# Nanobody mutations against an aromatic ring hydroxylase

Target, aromatic ring hydroxylase from Pseudomonadota (possibly a single domain): MMTDLADLAREALKQVYDPEAGVNIVDMGLIYDIAEENGGVRVVMTLTSEGCPAASQILVAVEEAIANLPGSPTPDVRITFDPPWTPEMITADGRALLRW

Starting nanobody, numbered sequentially along the chain: QVQLQESGGGLVQAGGSLRLSCAASGRTDSIIMMGWFRQAPGKEREFVAAIRFSIDLMNYADSVKGRFTISRDNAKNTVYLQMNSLKPEDTAVYYCAAKARIRRGYYEDYWGQGTQVTVSS

A model of the two together, with the target as the first chain:
Amino acid sequence: MMTDLADLAREALKQVYDPEAGVNIVDMGLIYDIAEENGGVRVVMTLTSEGCPAASQILVAVEEAIANLPGSPTPDVRITFDPPWTPEMITADGRALLRW
Amino acid sequence: QVQLQESGGGLVQAGGSLRLSCAASGRTDSIIMMGWFRQAPGKEREFVAAIRFSIDLMNYADSVKGRFTISRDNAKNTVYLQMNSLKPEDTAVYYCAAKARIRRGYYEDYWGQGTQVTVSS
């Protein structure tokens, strides 16, 4: 495998969905950073709003997706609202999934 | 069932502005998205703008970007289309549309009767 662990993590996170939008969190633009560190993977991410009722569900799913990668890396998931999420962060693929 | 009522159409000179309104009634809690389409004589109905309610995501046709703004009133199921810098080619019947969830994974589109916008040179 020539793909690094952060790339594998980003791909795995496409299986994690924002239940309000019905679109995966990568294409929603919720992932700010993914980095391999000290035998684990750090994910810096956001939510579409503070107080999102699905926050814990999403967090658990992200942790599970990371832990299921080769080598069972330790997940370190950090949620931030700096900067706050905006709809402009949605990827082109995400916008296609959200269109009429 | 959802009913849509447009208002705000009319005649305006090129360079002018109009604001269209669309009020939804009926089973409005099922609406996930509202928007505007337009149809000029002899042409197919074309997408203009839409807003997705859960995240206030707005989409615009390229021909109207920078000139038109869609918005909604969160306390009411009403959307607005602010149309600025109007051109004769914007002349059309403007239709309000809503997409509603009937049940998980199943959606239905609802349409208004249309409001005429005429832009004179």
């Amino acid at each position: 495998m020539m793909t690094d662990l952060a790339d594998l993590a980003r791909e795995a996170l496409k299986q994690v969905y924002d239940p309000e939008a019905g679109v995966n969190i990568v294409d929603m633009g919720l992932i700010y950073d993914i980095a391999e560190e000290n035998g684990g993977v750090r994910v810096v991410m956001t939510l579409t709003s503070e107080g999102c009722p699905a926050a814990s569900q999403i967090l658990v799913a992200v942790e599970e997706a990371i832990a299921n990668l080769p080598g069972s890396p330790t997940p370190d998931v950090r949620i931030t609202f700096d900067p706050p999420w905006t709809p402009e962060m949605i990827t082109a693929d995400g916008r296609a999934l959200l269109r009429w | 069932q959802v009913q849509l009522q447009e208002s705000g159409g009319g005649l305006v000179q090129a360079g002018g502005s109009l604001r269209l309104s669309c009020a939804a009634s009926g089973r409005t809690d099922s609406i996930i998205m509202m928007g505007w389409f337009r149809q000029a004589p002899g042409k197919e109905r074309e997408f203009v703008a839409a807003i997705r309610f859960s995240i206030d995501l707005m989409n615009y046709a390229d021909s109207v970007k920078g000139r038109f703004t869609i918005s909604r009133d969160n306390a009411k199921n009403t959307v607005y289309l602010q149309m600025n810098s109007l051109k004769p080619e914007d002349t059309a019947v403007y239709y309000c549309a809503a997409k509603a969830r009937i049940r998980r994974g199943y959606y239905e589109d609802y349409w208004g009767q249309g409001t005429q916008v005429t832009v004179s040179s």

All structures and binding outcomes below came from computational prediction rather than measurement.

## Trial 1: S54→R/D109→A

The S54→R/D109→A variant showed reduced predicted binding, and the starting design remained the template. Binder S54 (CDR2) had grazed target E20, while D109 (CDR3) had packed against and hydrogen-bonded to target W100, the C-terminal residue. The variant had no reliable pose. Alanine could not supply that side-chain bond, but either mutation may have been responsible.

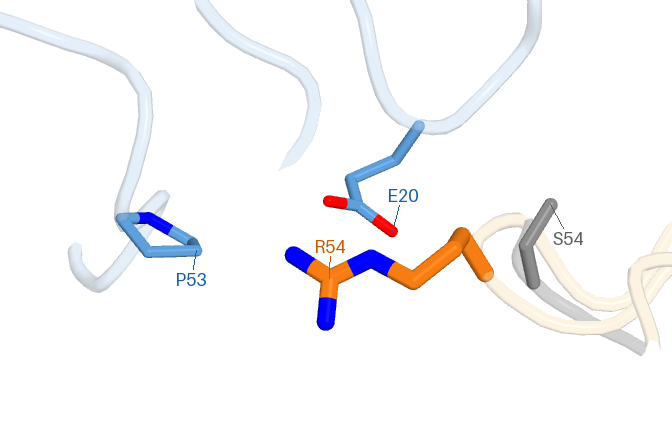
S54→R near target E20 and P53, with the old side chain gray, the new one orange and target residues blue. Each close-up shows one of several predicted models, with close polar atoms joined by dashes; the description keeps to bonds found in a majority of the models.

## Trial 2: F53→L

Predicted affinity improved after F53→L, which was carried into the template. Neither phenylalanine nor the smaller leucine at this CDR2 position touched the target consistently, so the contacts did not explain the gain.

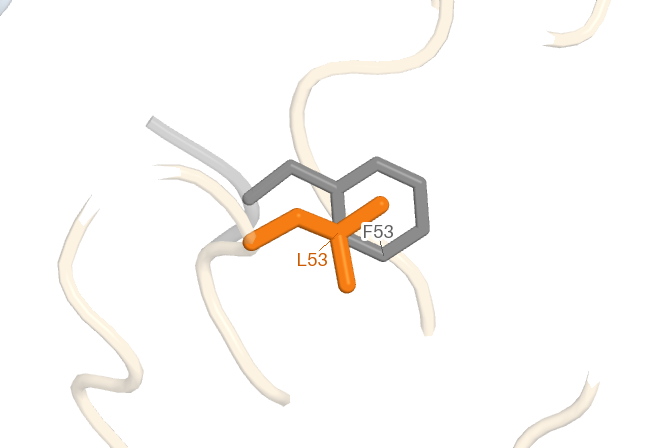
F53→L, with no target residue close enough to draw.

## Trial 3: G35→P/D56→E

Grafting G35→P/D56→E onto the template greatly loosened its modelled grip, and both were discarded. Binder G35 (CDR1) had brushed target W100, and D56 (CDR2) had no stable contact. No credible pose emerged. Proline may have distorted the backbone or crowded the tryptophan, although its effect was not isolated.

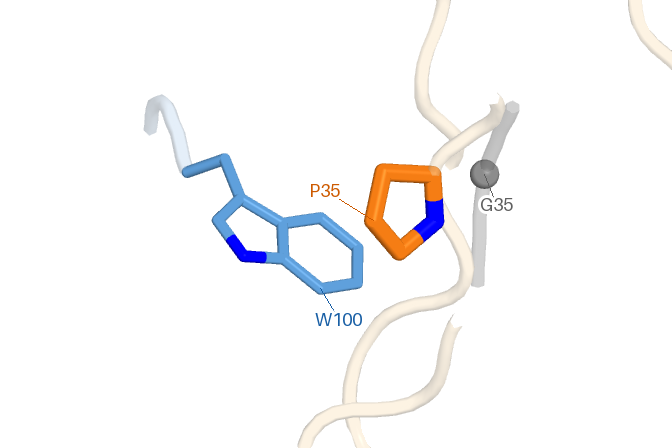
G35→P beside target W100, with the variant laid onto the earlier pose.

## Trial 4: A50→S

The A50→S variant showed essentially unchanged predicted binding and was not retained. Both residues at this CDR2 position packed against target W100, suggesting room for a small hydroxyl group but no benefit from it.

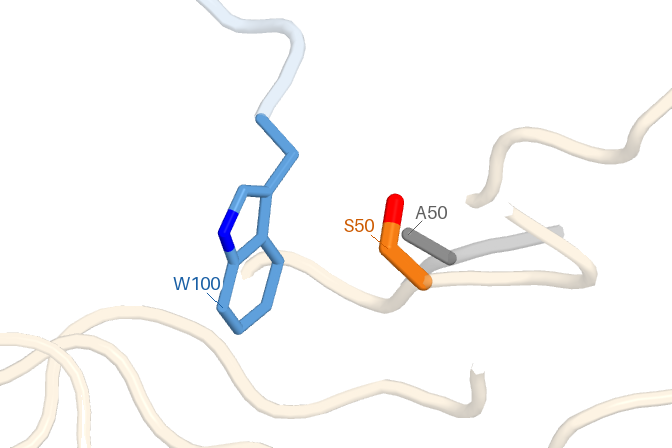
A50→S beside target W100.

## Trial 5: D56→S

Computed affinity after D56→S was about the same, and the template stood. Neither side chain engaged the target steadily, consistent with the negative charge at binder position 56 being dispensable.

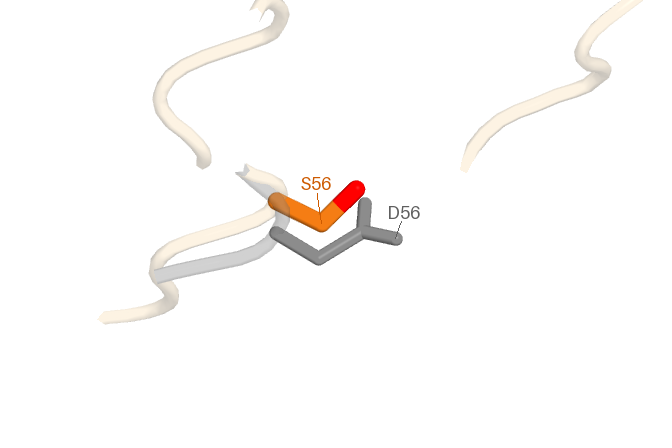
D56→S, with no target residue within drawing range.

## Trial 6: L57→F/N59→D

Adding L57→F/N59→D in CDR2 tightened the predicted grip, and the variant became the template. Binder L57 had rested on target L98, whereas F57 spanned I90, R95 and L98. Binder N59 had only skimmed target R99, whereas D59 packed against it and formed a salt bridge. Broader nonpolar coverage and charge pairing were both plausible contributors.

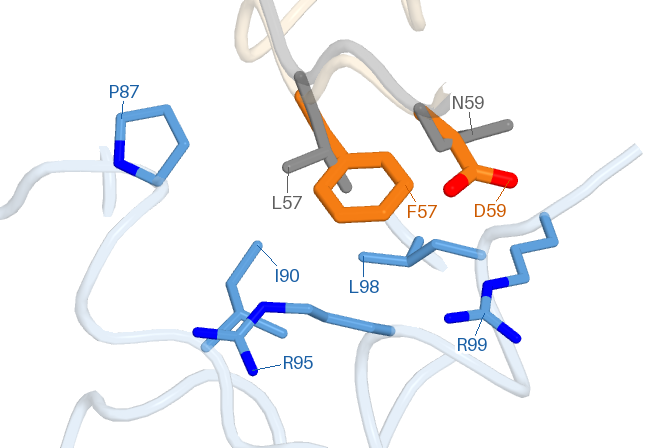
L57→F/N59→D with target P87, I90, R95, L98 and R99.

## Trial 7: A97→Y/K99→V

The A97→Y/K99→V variant showed sharply reduced predicted binding and was rejected. Both original CDR3 residues had packed against target W100. The variant docked differently, with binder Y97 on target S56 and binder V99 on target Q57 and V60. A bulky ring in place of alanine, together with loss of the long lysine chain, probably disrupted the tryptophan's pocket.

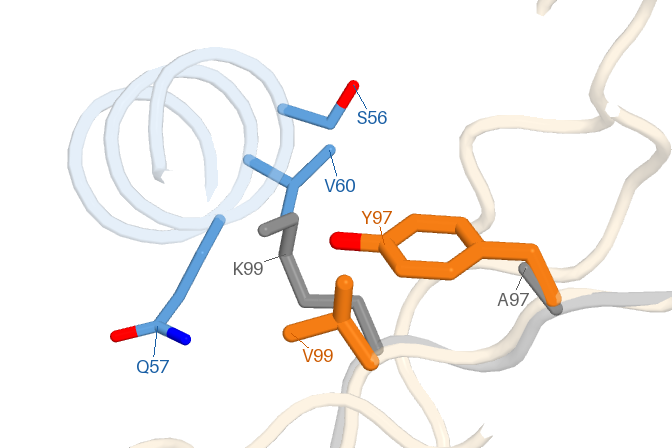
A97→Y/K99→V near target S56, Q57 and V60, with the old binder laid onto the new pose.

## Trial 8: R52→M/F57→I

Predicted affinity fell after R52→M/F57→I, leaving the template in place. Binder R52 (CDR2) had packed on target L98 and hydrogen-bonded to its backbone. Methionine, unable to donate that bond, lay against target A21, M28 and L98, while binder I57 left the phenylalanine's site for target W85 and P87.

The pose shifted. Binder I32 reached target G22 and binder M33 reached target L97 and L98, but binder I55 lost target T48 and W85, and binder D59 no longer packed on target R99. The new contacts apparently did not compensate.

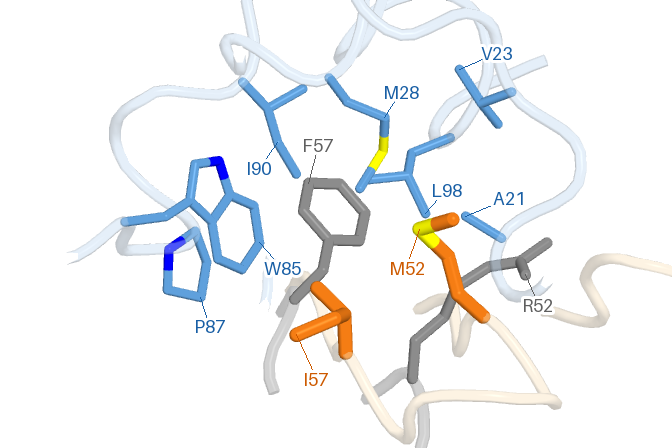
R52→M/F57→I with target A21, M28, W85, P87 and L98.

## Trial 9: G35→N/I55→K

Introducing G35→N/I55→K severely weakened the modelled grip, and neither was kept. Binder G35 had lain at the edge of target W100, and I55 (CDR2) had nestled against target T48, W85 and L98. The variant could not be placed with confidence. Possible causes were crowding near W100 and a charge in a largely nonpolar patch.

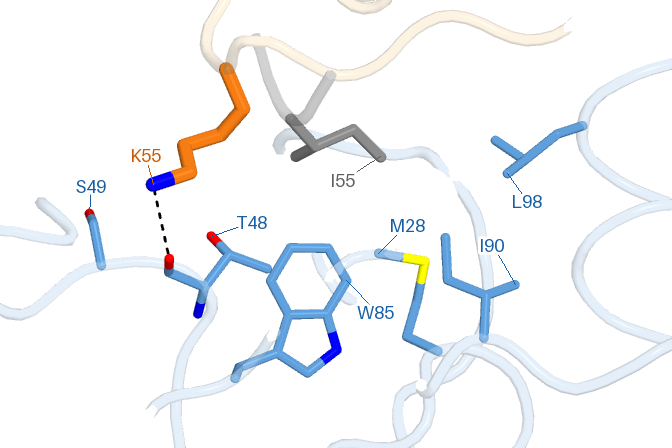
I55→K near target M28, T48, W85 and L98.

## Trial 10: I55→A/F57→L

The I55→A/F57→L variant showed much lower predicted binding and was set aside. Binder I55 and F57 had together covered target T48, W85, I90, R95 and L98. With both shortened, no dependable pose remained, probably because too little hydrophobic surface was left to anchor CDR2.

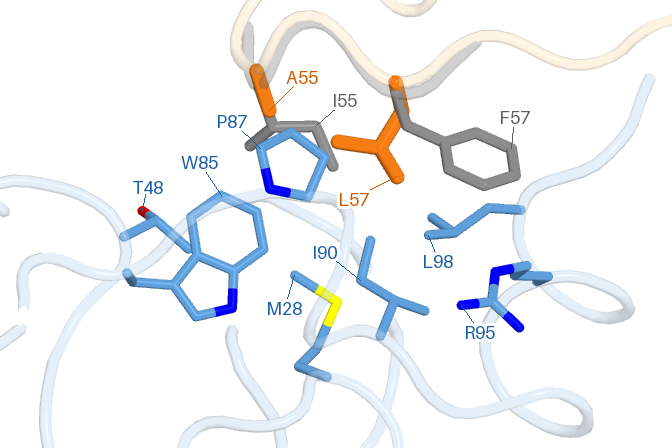
I55→A/F57→L near target T48, W85, I90, R95 and L98, with the variant laid onto the earlier pose.

## Trial 11: D59→L/D109→Y

Computed affinity dropped steeply after D59→L/D109→Y, so the template was retained. Binder L59 still packed on target R99 but could not form the salt bridge, and Y109 packed on target W100 as the aspartate had. Packing alone thus appeared insufficient, though the two lost carboxylates could not be weighed separately.

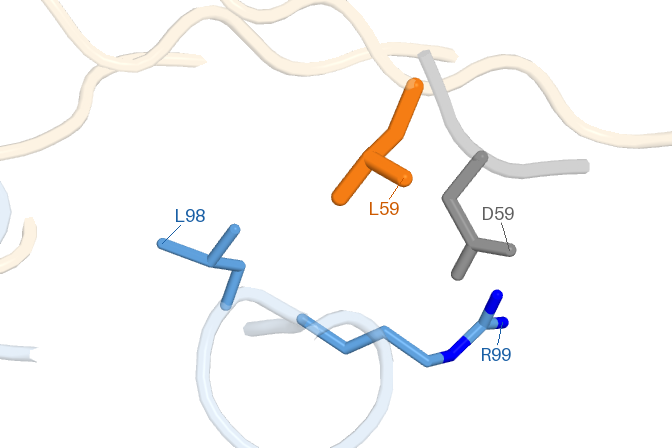
D59→L beside target L98 and R99.

## Trial 12: D29→S/F57→L

Grafting D29→S/F57→L onto the template loosened its predicted grip, and the pair was dropped. Binder position 29 (CDR1) made no persistent contact in either form. Binder L57 kept target I90 and L98 but lost R95, suggesting that leucine covered this surface less fully. The steeper decline in trial 10 pointed to an added cost from I55→A.

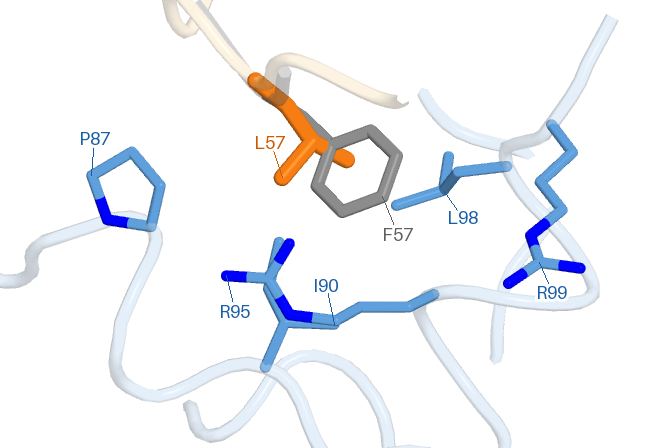
F57→L with target I90, R95, L98 and R99.

## Trial 13: I55→L/D59→N

The I55→L/D59→N variant showed weaker predicted binding and was not adopted. Binder L55 kept target T48 and L98 but exchanged W85 for M28. Binder N59 stayed against target R99 without a salt bridge. Since asparagine closely matches aspartate in size, the result suggested a role for the charge, although altered branching at position 55 may also have mattered.

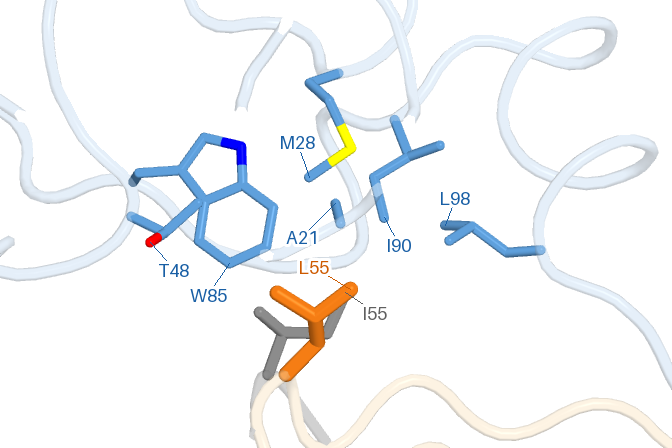
I55→L with target M28, T48, W85 and L98.

## Trial 14: S54→Y/F57→Y

Modelled affinity declined after S54→Y/F57→Y, and the template was unchanged. Binder Y54 packed on target E20, which serine had only grazed, and Y57 kept target I90, R95 and L98. Binder R52 gained a hydrogen bond to the backbone of target A21. However, binder D59 lost both its packing and its salt bridge with target R99, which may have outweighed the additions.

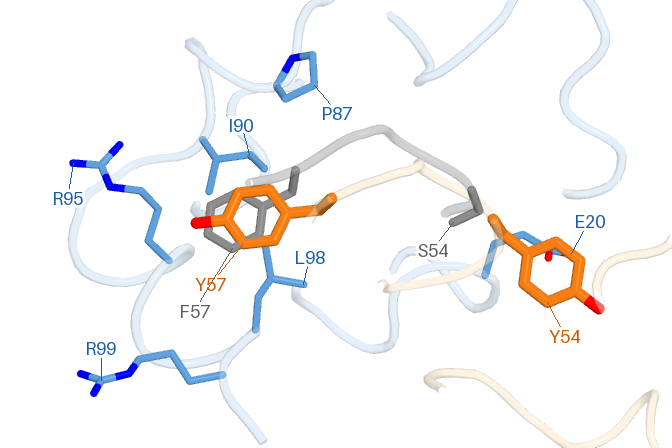
S54→Y/F57→Y with target E20, I90, R95, L98 and R99.

## Trial 15: R52→Y

Placing R52→Y on the template greatly weakened its predicted grip, so arginine stayed. Tyrosine packed on target A21 and L98 but hydrogen-bonded to the backbone of A21 instead of L98. Binder F47 gained packing on target R99 as binder D59 lost it. Binder S54 also bonded to the backbone of target E20, and binder F57 reached target P87. The rigid, neutral ring seemed a poor substitute for flexible, charged arginine despite these additions.

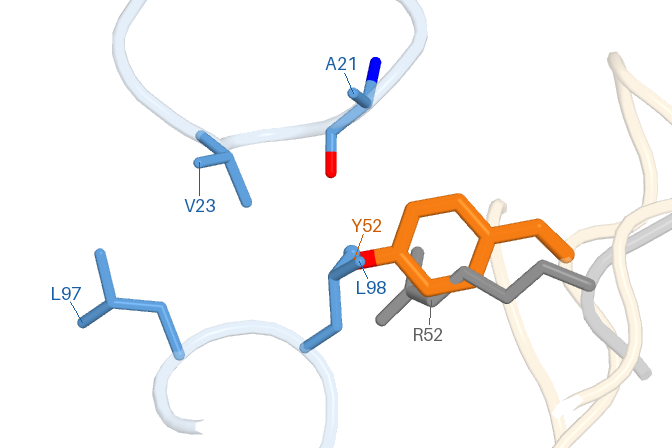
R52→Y with target A21, V23, L97 and L98.

## Trial 16: D56→G/Y107→D

The D56→G/Y107→D variant showed improved predicted binding and became the template. Binder position 56 only brushed target P87 before and after, and position 107 (CDR3) had no lasting contact in either form. Binder framework residue F47 now packed on target W100. An indirect effect on loop conformation was possible, but the mutated residues' own contacts offered no explanation.

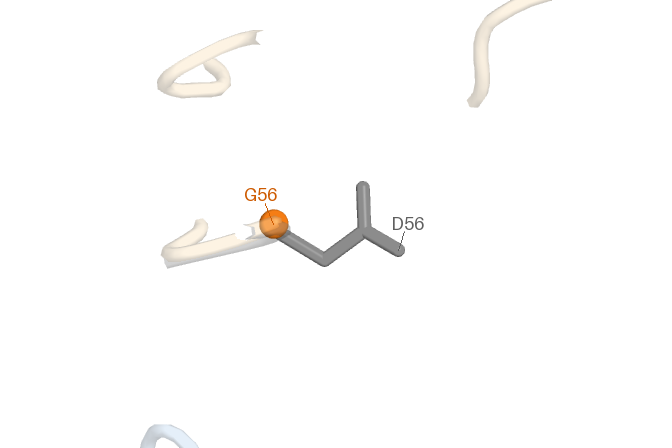
D56→G, with no target residue near enough to show.

## Trial 17: R52→Y/I55→F

Predicted affinity was reduced after R52→Y/I55→F, and neither was carried forward. Binder Y52 preserved the packing and backbone hydrogen bond with target L98. Binder F55 kept target W85 and L98, lost T48, and added A21 and M28. Binder A50 gained packing and D109 a hydrogen bond with target W100, while binder F57 lost target R99. The bond to L98 was apparently not all that arginine provided.

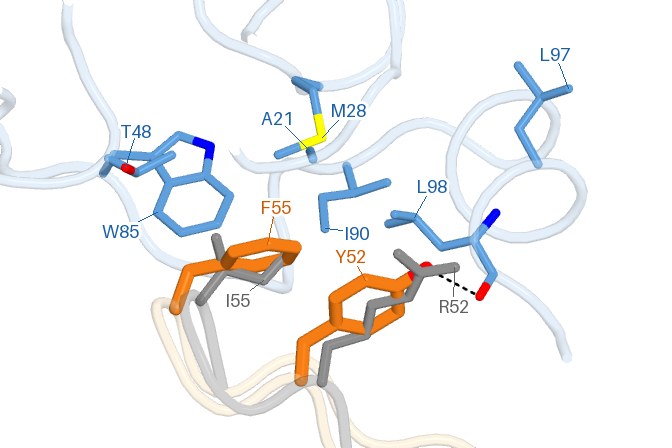
R52→Y/I55→F with target A21, M28, W85 and L98.

## Trial 18: R52→Y

Grafting R52→Y alone onto the current template markedly loosened its computed grip, and it was again rejected. Tyrosine packed on target L98, but its hydrogen bond moved to the backbone of target A21. Binder A50 gained packing on target W100 while binder F47 lost it, and binder F57 lost target R99. The milder decline in trial 17 suggested that F55 had partly offset the tyrosine's cost.

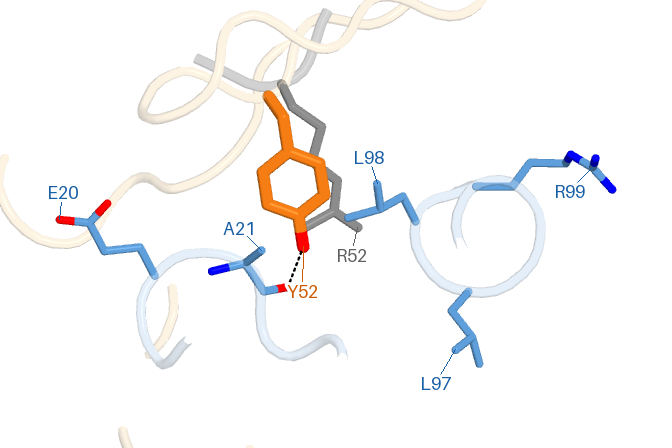
R52→Y with target E20, A21, L97, L98 and R99.

## Trial 19: A50→S/I55→F

The A50→S/I55→F variant showed roughly unchanged predicted binding, and the template stood. Binder position 50 was marginal to target W100 with either residue. Binder F55 retained target T48, W85 and L98 and added A21 and M28, so the patch appeared to accept a larger hydrophobe without rewarding it.

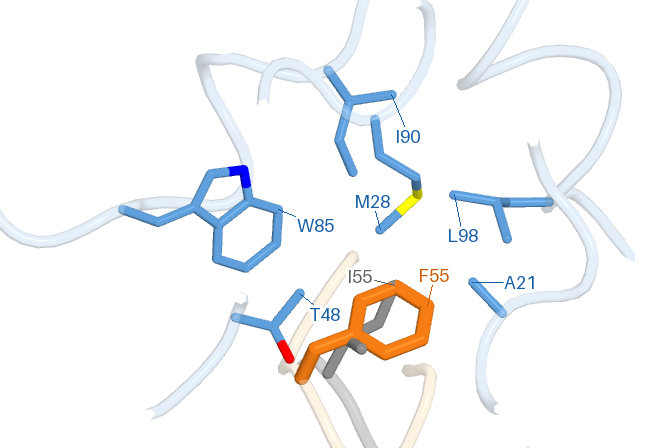
I55→F with target A21, M28, T48, W85 and L98.

## Final design

The best design was the trial 16 variant, carrying F53→L/D56→G/L57→F/N59→D/Y107→D. It had a confidently modelled interface and far better predicted binding than the start.

Final sequence: QVQLQESGGGLVQAGGSLRLSCAASGRTDSIIMMGWFRQAPGKEREFVAAIRLSIGFMDYADSVKGRFTISRDNAKNTVYLQMNSLKPEDTAVYYCAAKARIRRGYDEDYWGQGTQVTVSS

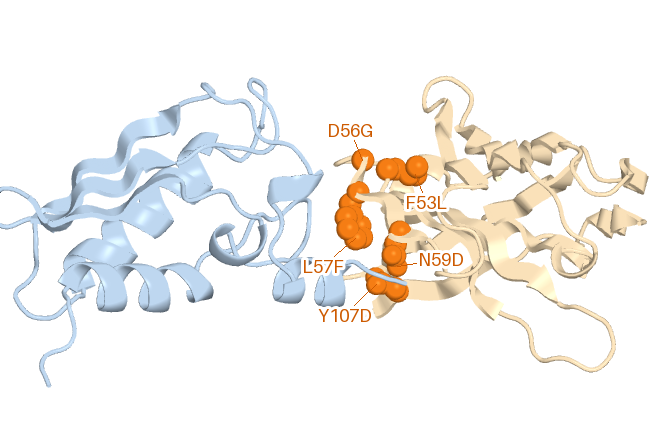
The final complex, with the target pale blue, the binder pale orange and side chains differing from the start as orange spheres.

## What the predictions favored

The modelled interface centred on the target's C-terminal end. Target W100 was held by binder M33, F37, F47, A97, K99 and D109. The predictions favored leaving this pocket intact, with G35 and A97 small, a long side chain at 99 and aspartate at 109, although these positions were only mutated in pairs.

In CDR2, they favored arginine at 52 against target L98 and its backbone, and a sizeable hydrophobe, isoleucine or phenylalanine, at 55 against target T48, W85 and L98. Phenylalanine was preferred at 57, across target I90, R95, L98 and R99. Aspartate was preferred at 59 beside target R99, although the final model showed packing there without the earlier salt bridge. Serine at 54 sufficed against target E20. L53 and the G56/D107 pair helped without evident direct contributions.

Tyrosine at 52 was clearly disfavored, as were combinations that shrank or charged position 55, replaced F57, neutralized D59 or crowded W100. Additional contacts alone did not reliably improve predicted binding.